Side-chain choices in a minibinder for a Paenibacillus nitroreductase

The surface this binder covers is part helix and part loop, with a little strand. The helix mixes aromatic rings with polar and charged side chains, while the loops offer further charges and exposed backbone. This surface belongs to the target, a putative NAD(P)H nitroreductase from Paenibacillus.

Target sequence: MSIASIIRERRSIHEFNDKPVDRSLVLQLLNDAVWAPNHGLREPWRFIYAEGEGKARIVNGLLTILDKTKLRDATPEQRQKFEEHLMHVPAYLHVVMPEDPRPNIWQEDLEAVSALIQNFQLLGWEHGLGMLWHTGDYIYNKQYREMVGVQPGEKLVGVIRVGYFDDAPKARPRTSAEQLFTVIDQ

The binder has 65 residues and four strands, and it starts as: MKTYTVYADDYYIYIVDADPKEPFTLETLNADKPDITEDDLKGKSFVDIYEGNKIVKSIPVSEFQ

Computed backbone of the complex, before any changes:
């Protein structure tokens, strides 16, 4: 597969099959993904990976938080279906960055982390590994951050759901670059 | 009956069991599933209905209200 074909074919995956995710593969892909450009070679990223029993504990903690907000009015059946939806995800990768008080450094660091996450998603796709880069309100929640080990002065940039899958959605179109392209040659 | 999952721009809203022969319309989603709120739709572009990972219906948020 070419880089261009992987970029065009990658899709966000919401439902994963039962094939287990190998932690050593995830680490291998991260070791390639960290070659993202990053200003000042600050490498402004770290990772917190949840699988197995640890994943179940974290999902249960998240559900407790959501019971007071998103799920406050859920029926027992709706609550159970949401729980099953989260528990079926094989692995959760938390991507964390420091929050520099200088706005330009903060922006550069977020750009670097985002480039890393996209590298990771493309590498995963090449290995048949699907992902969903999730940024729900819980990534700002103090209880959730403490539970997964995000420290004061850090941002939880996103939570990447990782797993194998049986099918993928069709592509949605993109506006051609020509329509968004302006030349200044004079 | 088949199981469908409803998202707004990749944010889970709910799961519903529905007859695949009946159309998903704004009227049926609004009337039968009050769990889709303005907060669910704020800042979103599409309500997508999935069977597994396949989108079987996509409704622009601008049409939902």
């Amino acid at each position: 597969m070419s880089i261009a074909s992987i970029i065009r074919e990658r899709r966000s995956i919401h439902e994963f099959n039962d094939k287990p995710v190998d932690r050593s593969l995830v680490l291998q892909l991260l070791n390639d993904a960290v070659w993202a450009p990053n200003h000042g070679l600050r490498e402004p990223w770290r990772f917190i990976y949840a699988e197995g029993e640890g994943k179940a504990r974290i999902v249960n903690g998240l559900l407790t938080i959501l019971d007071k907000t998103k799920l406050r009015d859920a029926t027992p059946e709706q609550r159970q279906k949401f729980e099953e939806h989260l528990m079926h995800v094989p692995a959760y990768l938390h991507v964390v960055m420091p929050e520099d008080p200088r706005p330009n450094i903060w922006q550069e660091d977020l750009e670097a982390v985002s480039a890393l996450i996209q590298n990771f998603q493309l590498l995963g796709w090449e290995h048949g590994l699907g992902m969903l880069w999730h940024t729900g309100d819980y990534i700002y929640n103090k209880q959730y951050r403490e539970m997964v080990g995000v420290q004061p002065g850090e941002k939880l940039v996103g939570v990447i759901r990782v797993g194998y899958f049986d099918d993928a959605p069709k592509a949605r179109p993109r506006t051609s670059a020509e329509q968004l392209f302006t030349v200044i040659d004079q | 009956m088949k199981t469908y999952t409803v998202y707004a721009d990749d944010y889970y809203i709910y799961i519903v069991d529905a007859d695949p022969k009946e159309p998903f319309t704004l009227e049926t989603l609004n009337a039968d599933k009050p769990d889709i709120t303005e907060d669910d739709l704020k800042g979103k572009s599409f309500v997508d209905i999935y069977e597994g990972n396949k989108i079987v219906k996509s409704i622009p948020v601008s049409e939902f209200q």

All structures here are computed, and every verdict on binding is a prediction from a modeled interface, with nothing measured. Each mutant is made from, and compared with, the best design so far, called the incumbent. Residues are the binder's unless marked as the target's.

1. Q: What do Y14A and D35L do together? A: They are predicted to weaken binding, so the start remains the incumbent. Loop residue D35 hydrogen bonds to target Q78, which a leucine side chain cannot do, while Y14 in strand 2 has no consistent target contact. The mutant cannot be placed reliably on the target, leaving the cause open.

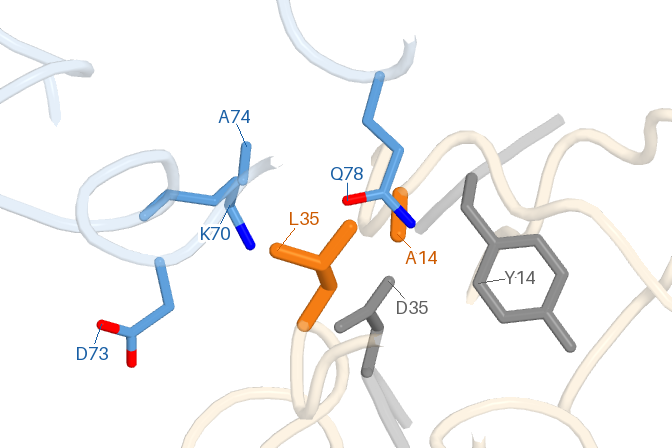
D35L and Y14A are shown with old side chains in gray, new ones in orange, and target K70, D73, A74 and Q78 in blue. Each close-up shows one of several predicted models, with close polar atoms joined by dashes; the text goes by what most predictions agree on, which may be fewer bonds.

2. Q: How about T5S, Y12L and F46Y? A: This mutant is predicted to strengthen binding and becomes the incumbent. Each position keeps its target partners: E15 for S5; K70, F82 and H85 for L12; and R172 for Y46. Nearby, I15 gains contacts with target Q78 and H85. The smaller leucine may let strand 2 settle against the helix, although no edit can be credited separately.

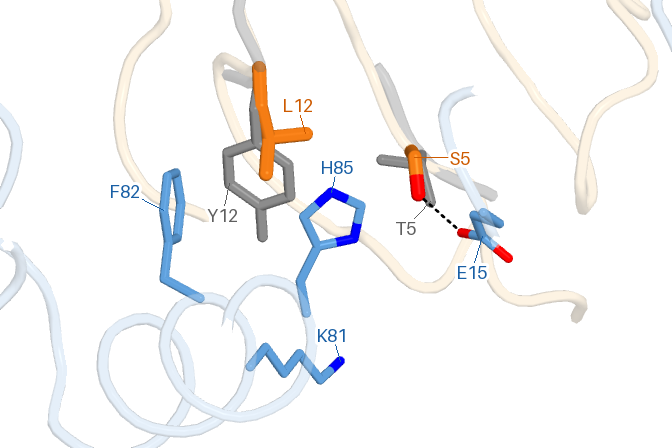
Y12L and T5S appear with target E15, K81, F82 and H85.

3. Q: What happens when strand 3 takes D48P and Y50R? A: Binding is predicted to weaken sharply, and no dependable bound structure emerges. Proline removes the salt bridge from D48 to target R172 and may distort the strand. Arginine replaces the ring resting against target H14. Either change could be costly.

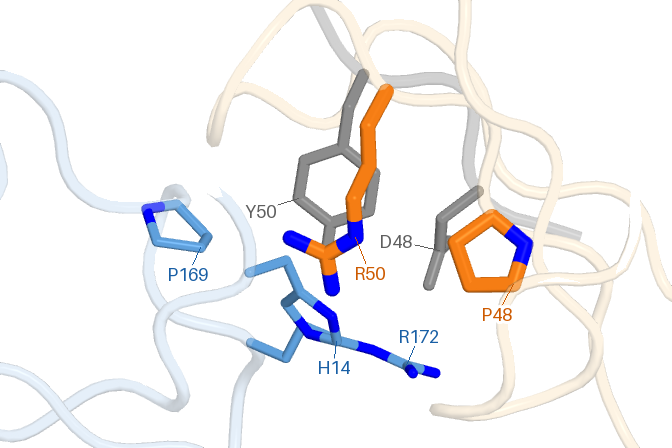
Y50R and D48P are drawn with target H14, P169 and R172.

4. Q: Where do D10R, N53L and S58Q lead? A: To much weaker predicted binding, with the mutant's placement uncertain. In the incumbent, D10 hydrogen bonds to target H14, S58 to target R172, and loop residue N53 to the backbone of target H14, E15 and D167. Leucine lacks the amide for those backbone bonds, which is one plausible cause among several.

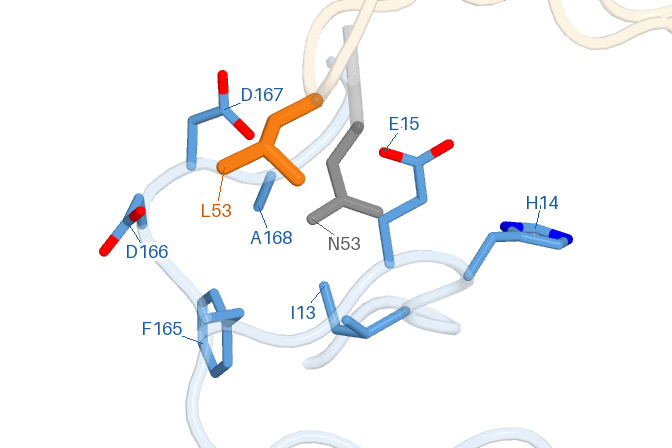
N53L is overlaid on the incumbent's pose near target H14, E15 and D167.

5. Q: What should we expect from I15R, D40N and Y50K? A: They are predicted to weaken binding greatly, and the modeled complex is unreliable. I15 lies against target K81 and H85, Y50 meets target H14, and D40 grazes target K70. Each edit makes the binder more positive, which may suit a surface bearing lysines poorly.

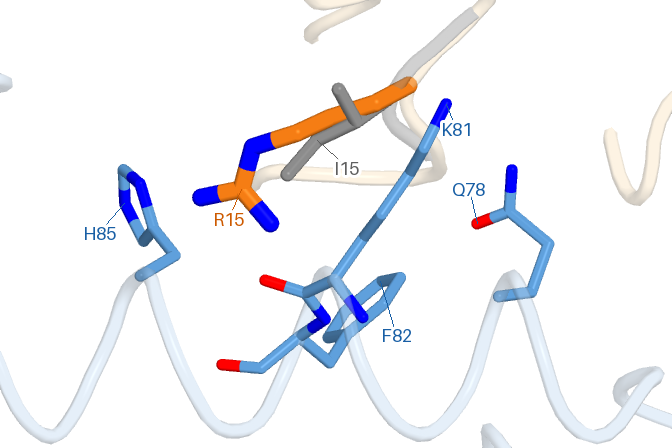
I15R is superimposed on the incumbent's pose beside target Q78, K81, F82 and H85.

6. Q: How does a mutant with I13Y and K54R fare? A: Its predicted binding is weaker. R54 retains the contact with target D167, and Y13 only brushes target F82, as isoleucine does. The main losses lie elsewhere: Y7 and I15 give up hydrogen bonds to target H85 and Q78, respectively, and Y11 leaves target H134. The added bulk may shift the binder.

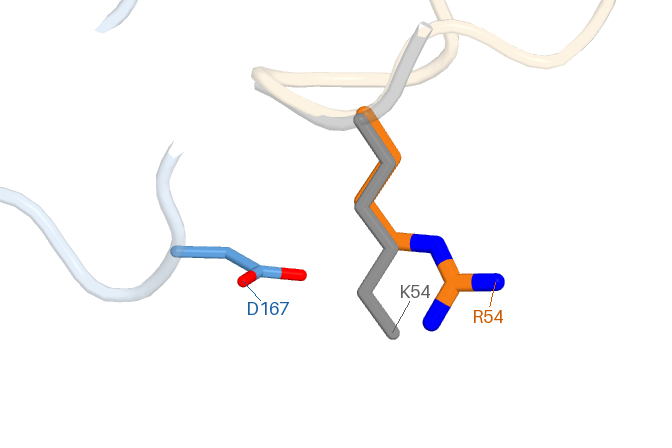
K54R is shown beside target D167.

7. Q: What follows from S5T and Y14A? A: The pair is predicted to strengthen binding, and both edits are carried forward. The restored T5 lacks serine's hydrogen bond to target E15, and A14 hardly reaches target F82, so their own contacts explain little. However, I15 now meets target F82, and the backbones of I13 and D35 bond to target K70 in place of L12's. Removing the ring may let these neighbors resettle.

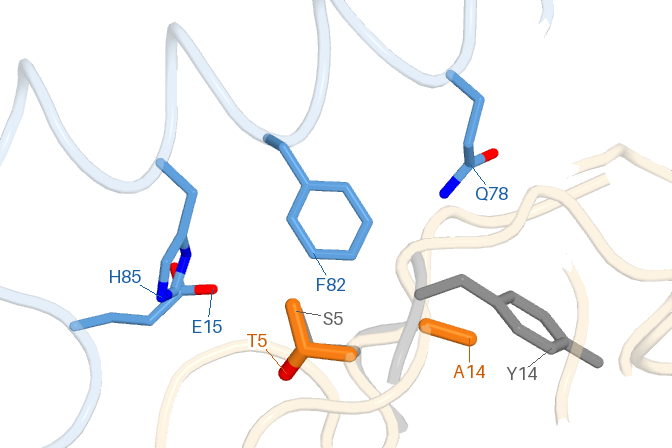
S5T and Y14A appear with target E15, Q78, F82 and H85.

8. Q: What do A14V and N53I bring? A: A predicted weakening of binding. V14 stays as marginal to target F82 as alanine. I53 rests against target E15 and D166 but gives up asparagine's hydrogen bonds to the target backbone. That loss seems the likelier cause, though the edits are not separated.

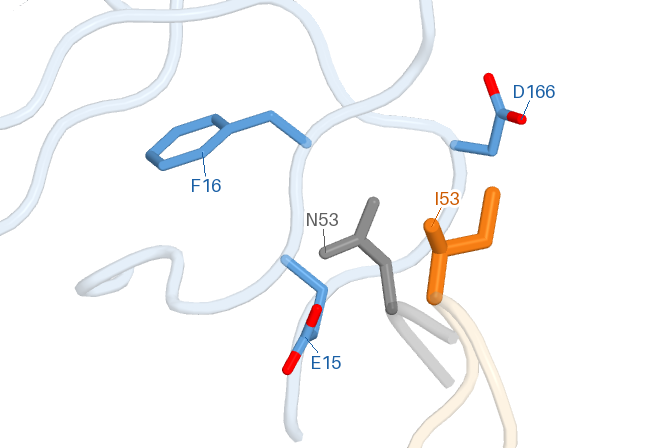
N53I is drawn with target E15, F16 and D166, with the old binder laid onto the new pose.

9. Q: What if L12F, D40N and Y50F arrive together? A: They are predicted to weaken binding severely, leaving no trustworthy placement. L12, which sits against target F82 and H85, grows bulkier. D40 loses the charge behind its salt bridge to target K70, and Y50, beside target H14 and P169, loses its hydroxyl. This mutant alone cannot tell us which matters.

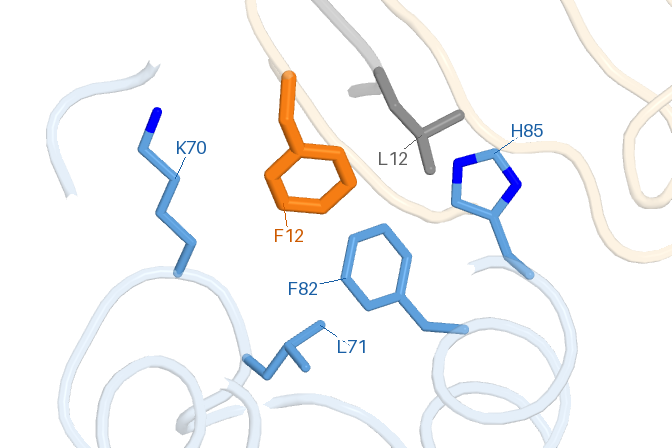
L12F is shown among target K70, L71, F82 and H85.

10. Q: And L12S by itself? A: This edit is predicted to weaken binding by a wide margin. Leucine nestles against target F82 and H85, whereas serine only skims target F82 and H134. New hydrogen bonds from Y11 and Y50 do not compensate. With the edit isolated, we can infer that position 12 needs enough nonpolar surface to cover the helix's rings.

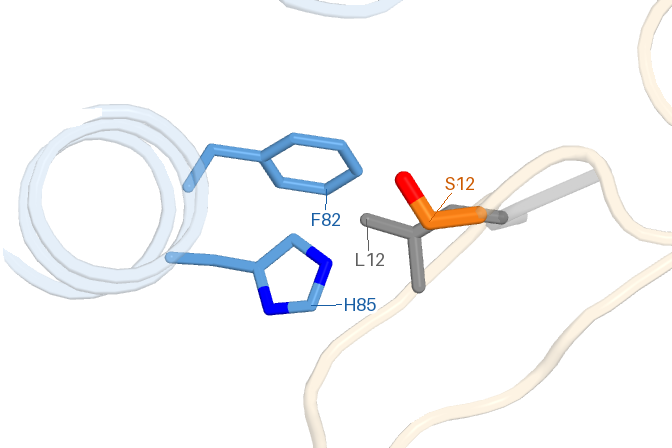
L12S appears beside target F82 and H85.

11. Q: How do A14F, I15V and K33S compare with the incumbent? A: Predicted binding weakens. I15 reaches target Q78, K81, F82 and H85, but the shorter valine keeps only target K81. S33 drops lysine's contact with target T75, and F14 finds no lasting partner. Reduced coverage of the helix and adjoining loop may account for the result.

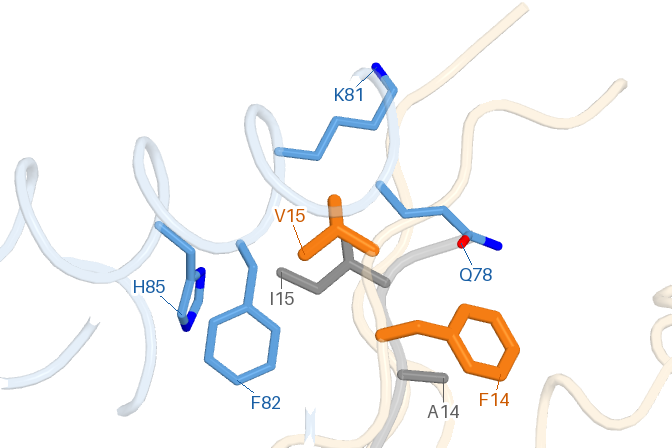
I15V and A14F are drawn with target Q78, K81, F82 and H85.

12. Q: What is the effect of D10Y, I13Q and D32H? A: Predicted binding is about the same, and the incumbent stays. Y10 trades a hydrogen bond to target H14 for contact spanning target S12 and H14. Q13 adds a hydrogen bond to target K70, while H32 forfeits a salt bridge to target K81. Gains and losses may cancel.

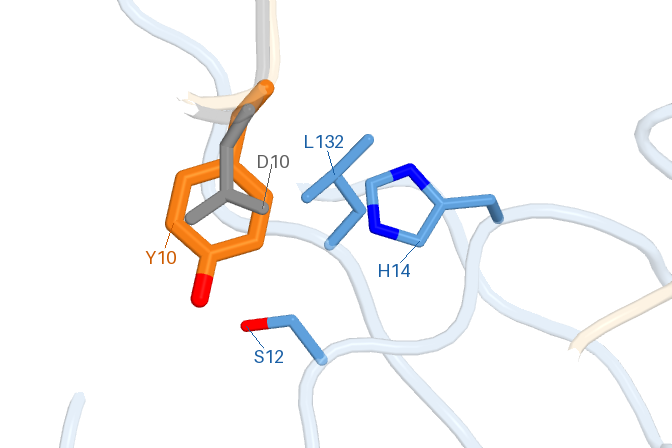
D10Y is shown with target S12, H14 and L132.

13. Q: What comes of Y11Q, L12I and N53V? A: A steep fall in predicted binding, with no credible bound arrangement. The edits remove the tyrosine that hydrogen bonds to target T135, reshape the side chain against target F82 and H85, and delete the amide that bonds to the target backbone. Their separate costs are unknown.

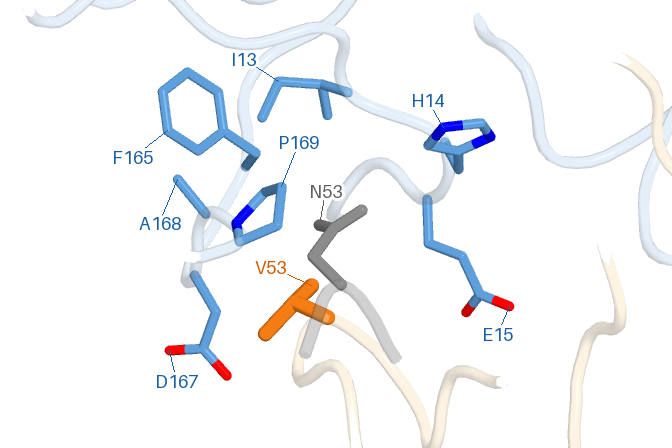
N53V is overlaid on the incumbent's pose near target H14, E15, D167 and P169.

14. Q: What does D35L do alone? A: It is predicted to strengthen binding and joins the incumbent. L35 keeps the backbone hydrogen bond to target K70 and adds side-chain contact with target A74, Q78 and F82, probably burying surface that aspartate suits poorly. The incumbent now holds both edits of the first mutant, so their effect appears to depend on context, here Y12L and F46Y.

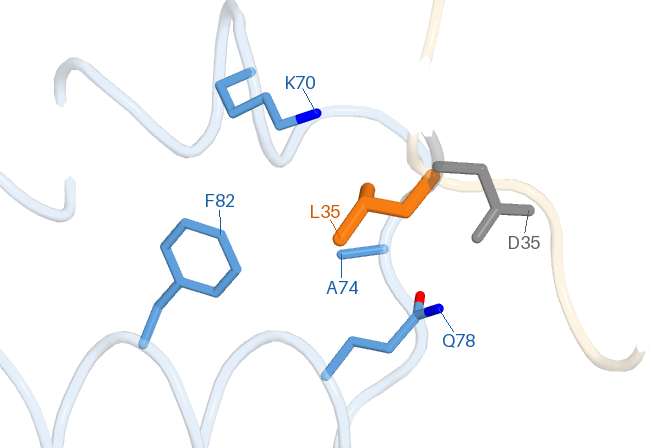
D35L appears with target K70, A74, Q78 and F82.

15. Q: How does the binder respond to D10A, D40S and Y50E? A: Binding is predicted to weaken drastically, and the binder's position becomes uncertain. The edits remove the groups that hydrogen bond to target H14, pair with the charge of target K70, and lay a ring against target H14, respectively. All may contribute.

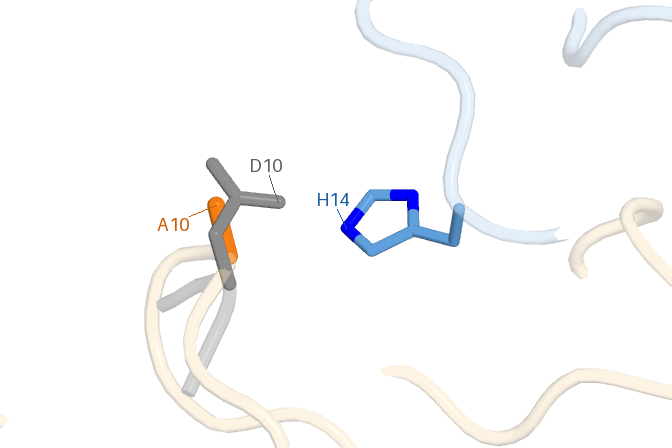
D10A is superimposed on the incumbent's pose beside target H14.

16. Q: What about Y46D with N53Y? A: Together they are predicted to weaken binding. D46 forms a salt bridge with target R172, which Y46 scarcely reaches. Y53, however, abandons asparagine's backbone bonds and lies against target F16, N17 and D166. The new charge pair apparently cannot offset that change.

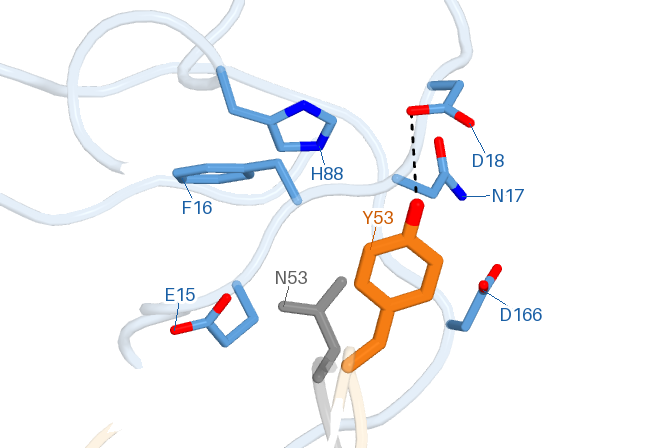
N53Y is drawn with target E15, F16, N17 and D166, with the old binder laid onto the new pose.

17. Q: How do A14F and I15V fare with K33 left in place? A: The prediction is weaker binding. V15 keeps isoleucine's partners this time, and F14 reaches target K70, L71 and F82. Yet K33 lets go of target Q78, and L35 loses its backbone bond to target K70. The large ring may displace that binder loop, though valine could share responsibility.

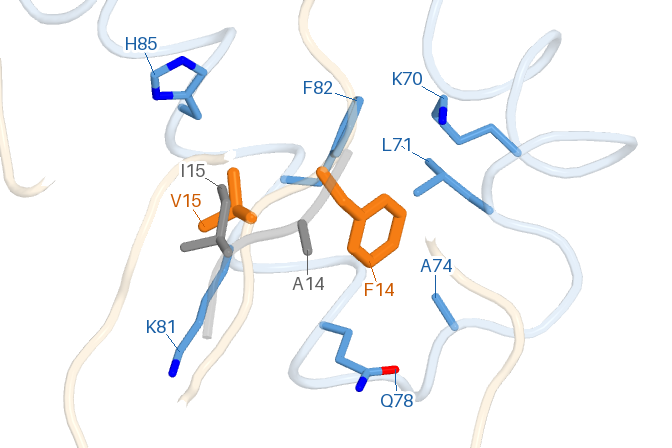
I15V and A14F are shown among target K70, L71, Q78, K81, F82 and H85.

18. Q: What does Y50F do on its own? A: It leaves predicted binding essentially unchanged, so Y50 stays. Phenylalanine rests against target H14 just as tyrosine does, suggesting that the hydroxyl is dispensable. The ninth mutant's loss therefore more likely involves L12F or D40N, although the incumbent has since changed.

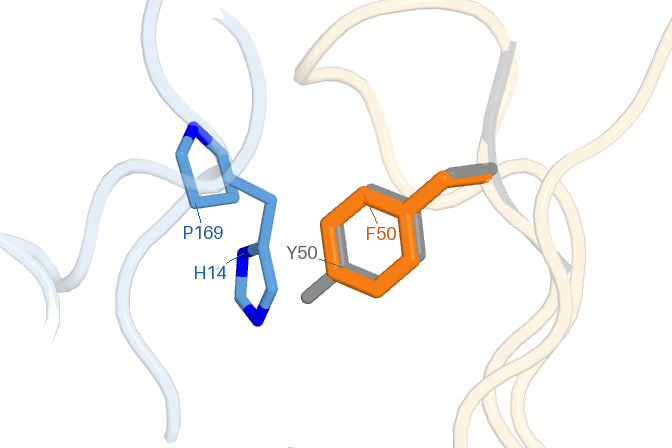
Y50F appears with target H14 and P169.

The best design overall is the fourteenth mutant, which differs from the start by Y12L, Y14A, D35L and F46Y. Its interface is modeled with confidence, and it is predicted to bind far more strongly than the start.

Final sequence: MKTYTVYADDYLIAIVDADPKEPFTLETLNADKPLITEDDLKGKSYVDIYEGNKIVKSIPVSEFQ

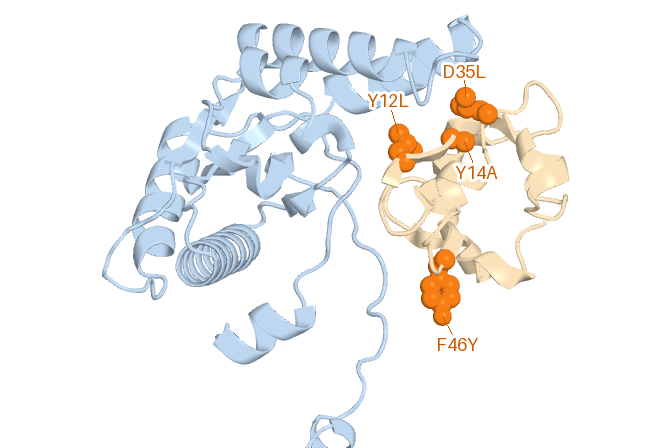
The whole final complex shows the target in pale blue, the binder in pale orange, and side chains that differ from the start as orange spheres.

What does this target want from a binder? The predictions favor medium-sized nonpolar side chains around target F82: leucine at 12, isoleucine at 15 and leucine at 35, with a small alanine at 14. The evidence is most direct at 12 and 35, where edits are tested alone.

Around that patch, they favor asparagine at 53 to bond with the target backbone and an aromatic ring at 50 against target H14. They also favor keeping Y11 by target T135, and aspartates at 40 and 48 opposite target K70 and R172, though these preferences rest largely on combined edits. They argue against serine at 12, hydrophobic replacements at 53, charges at 15 or 50, proline in strand 3, and added bulk at 14.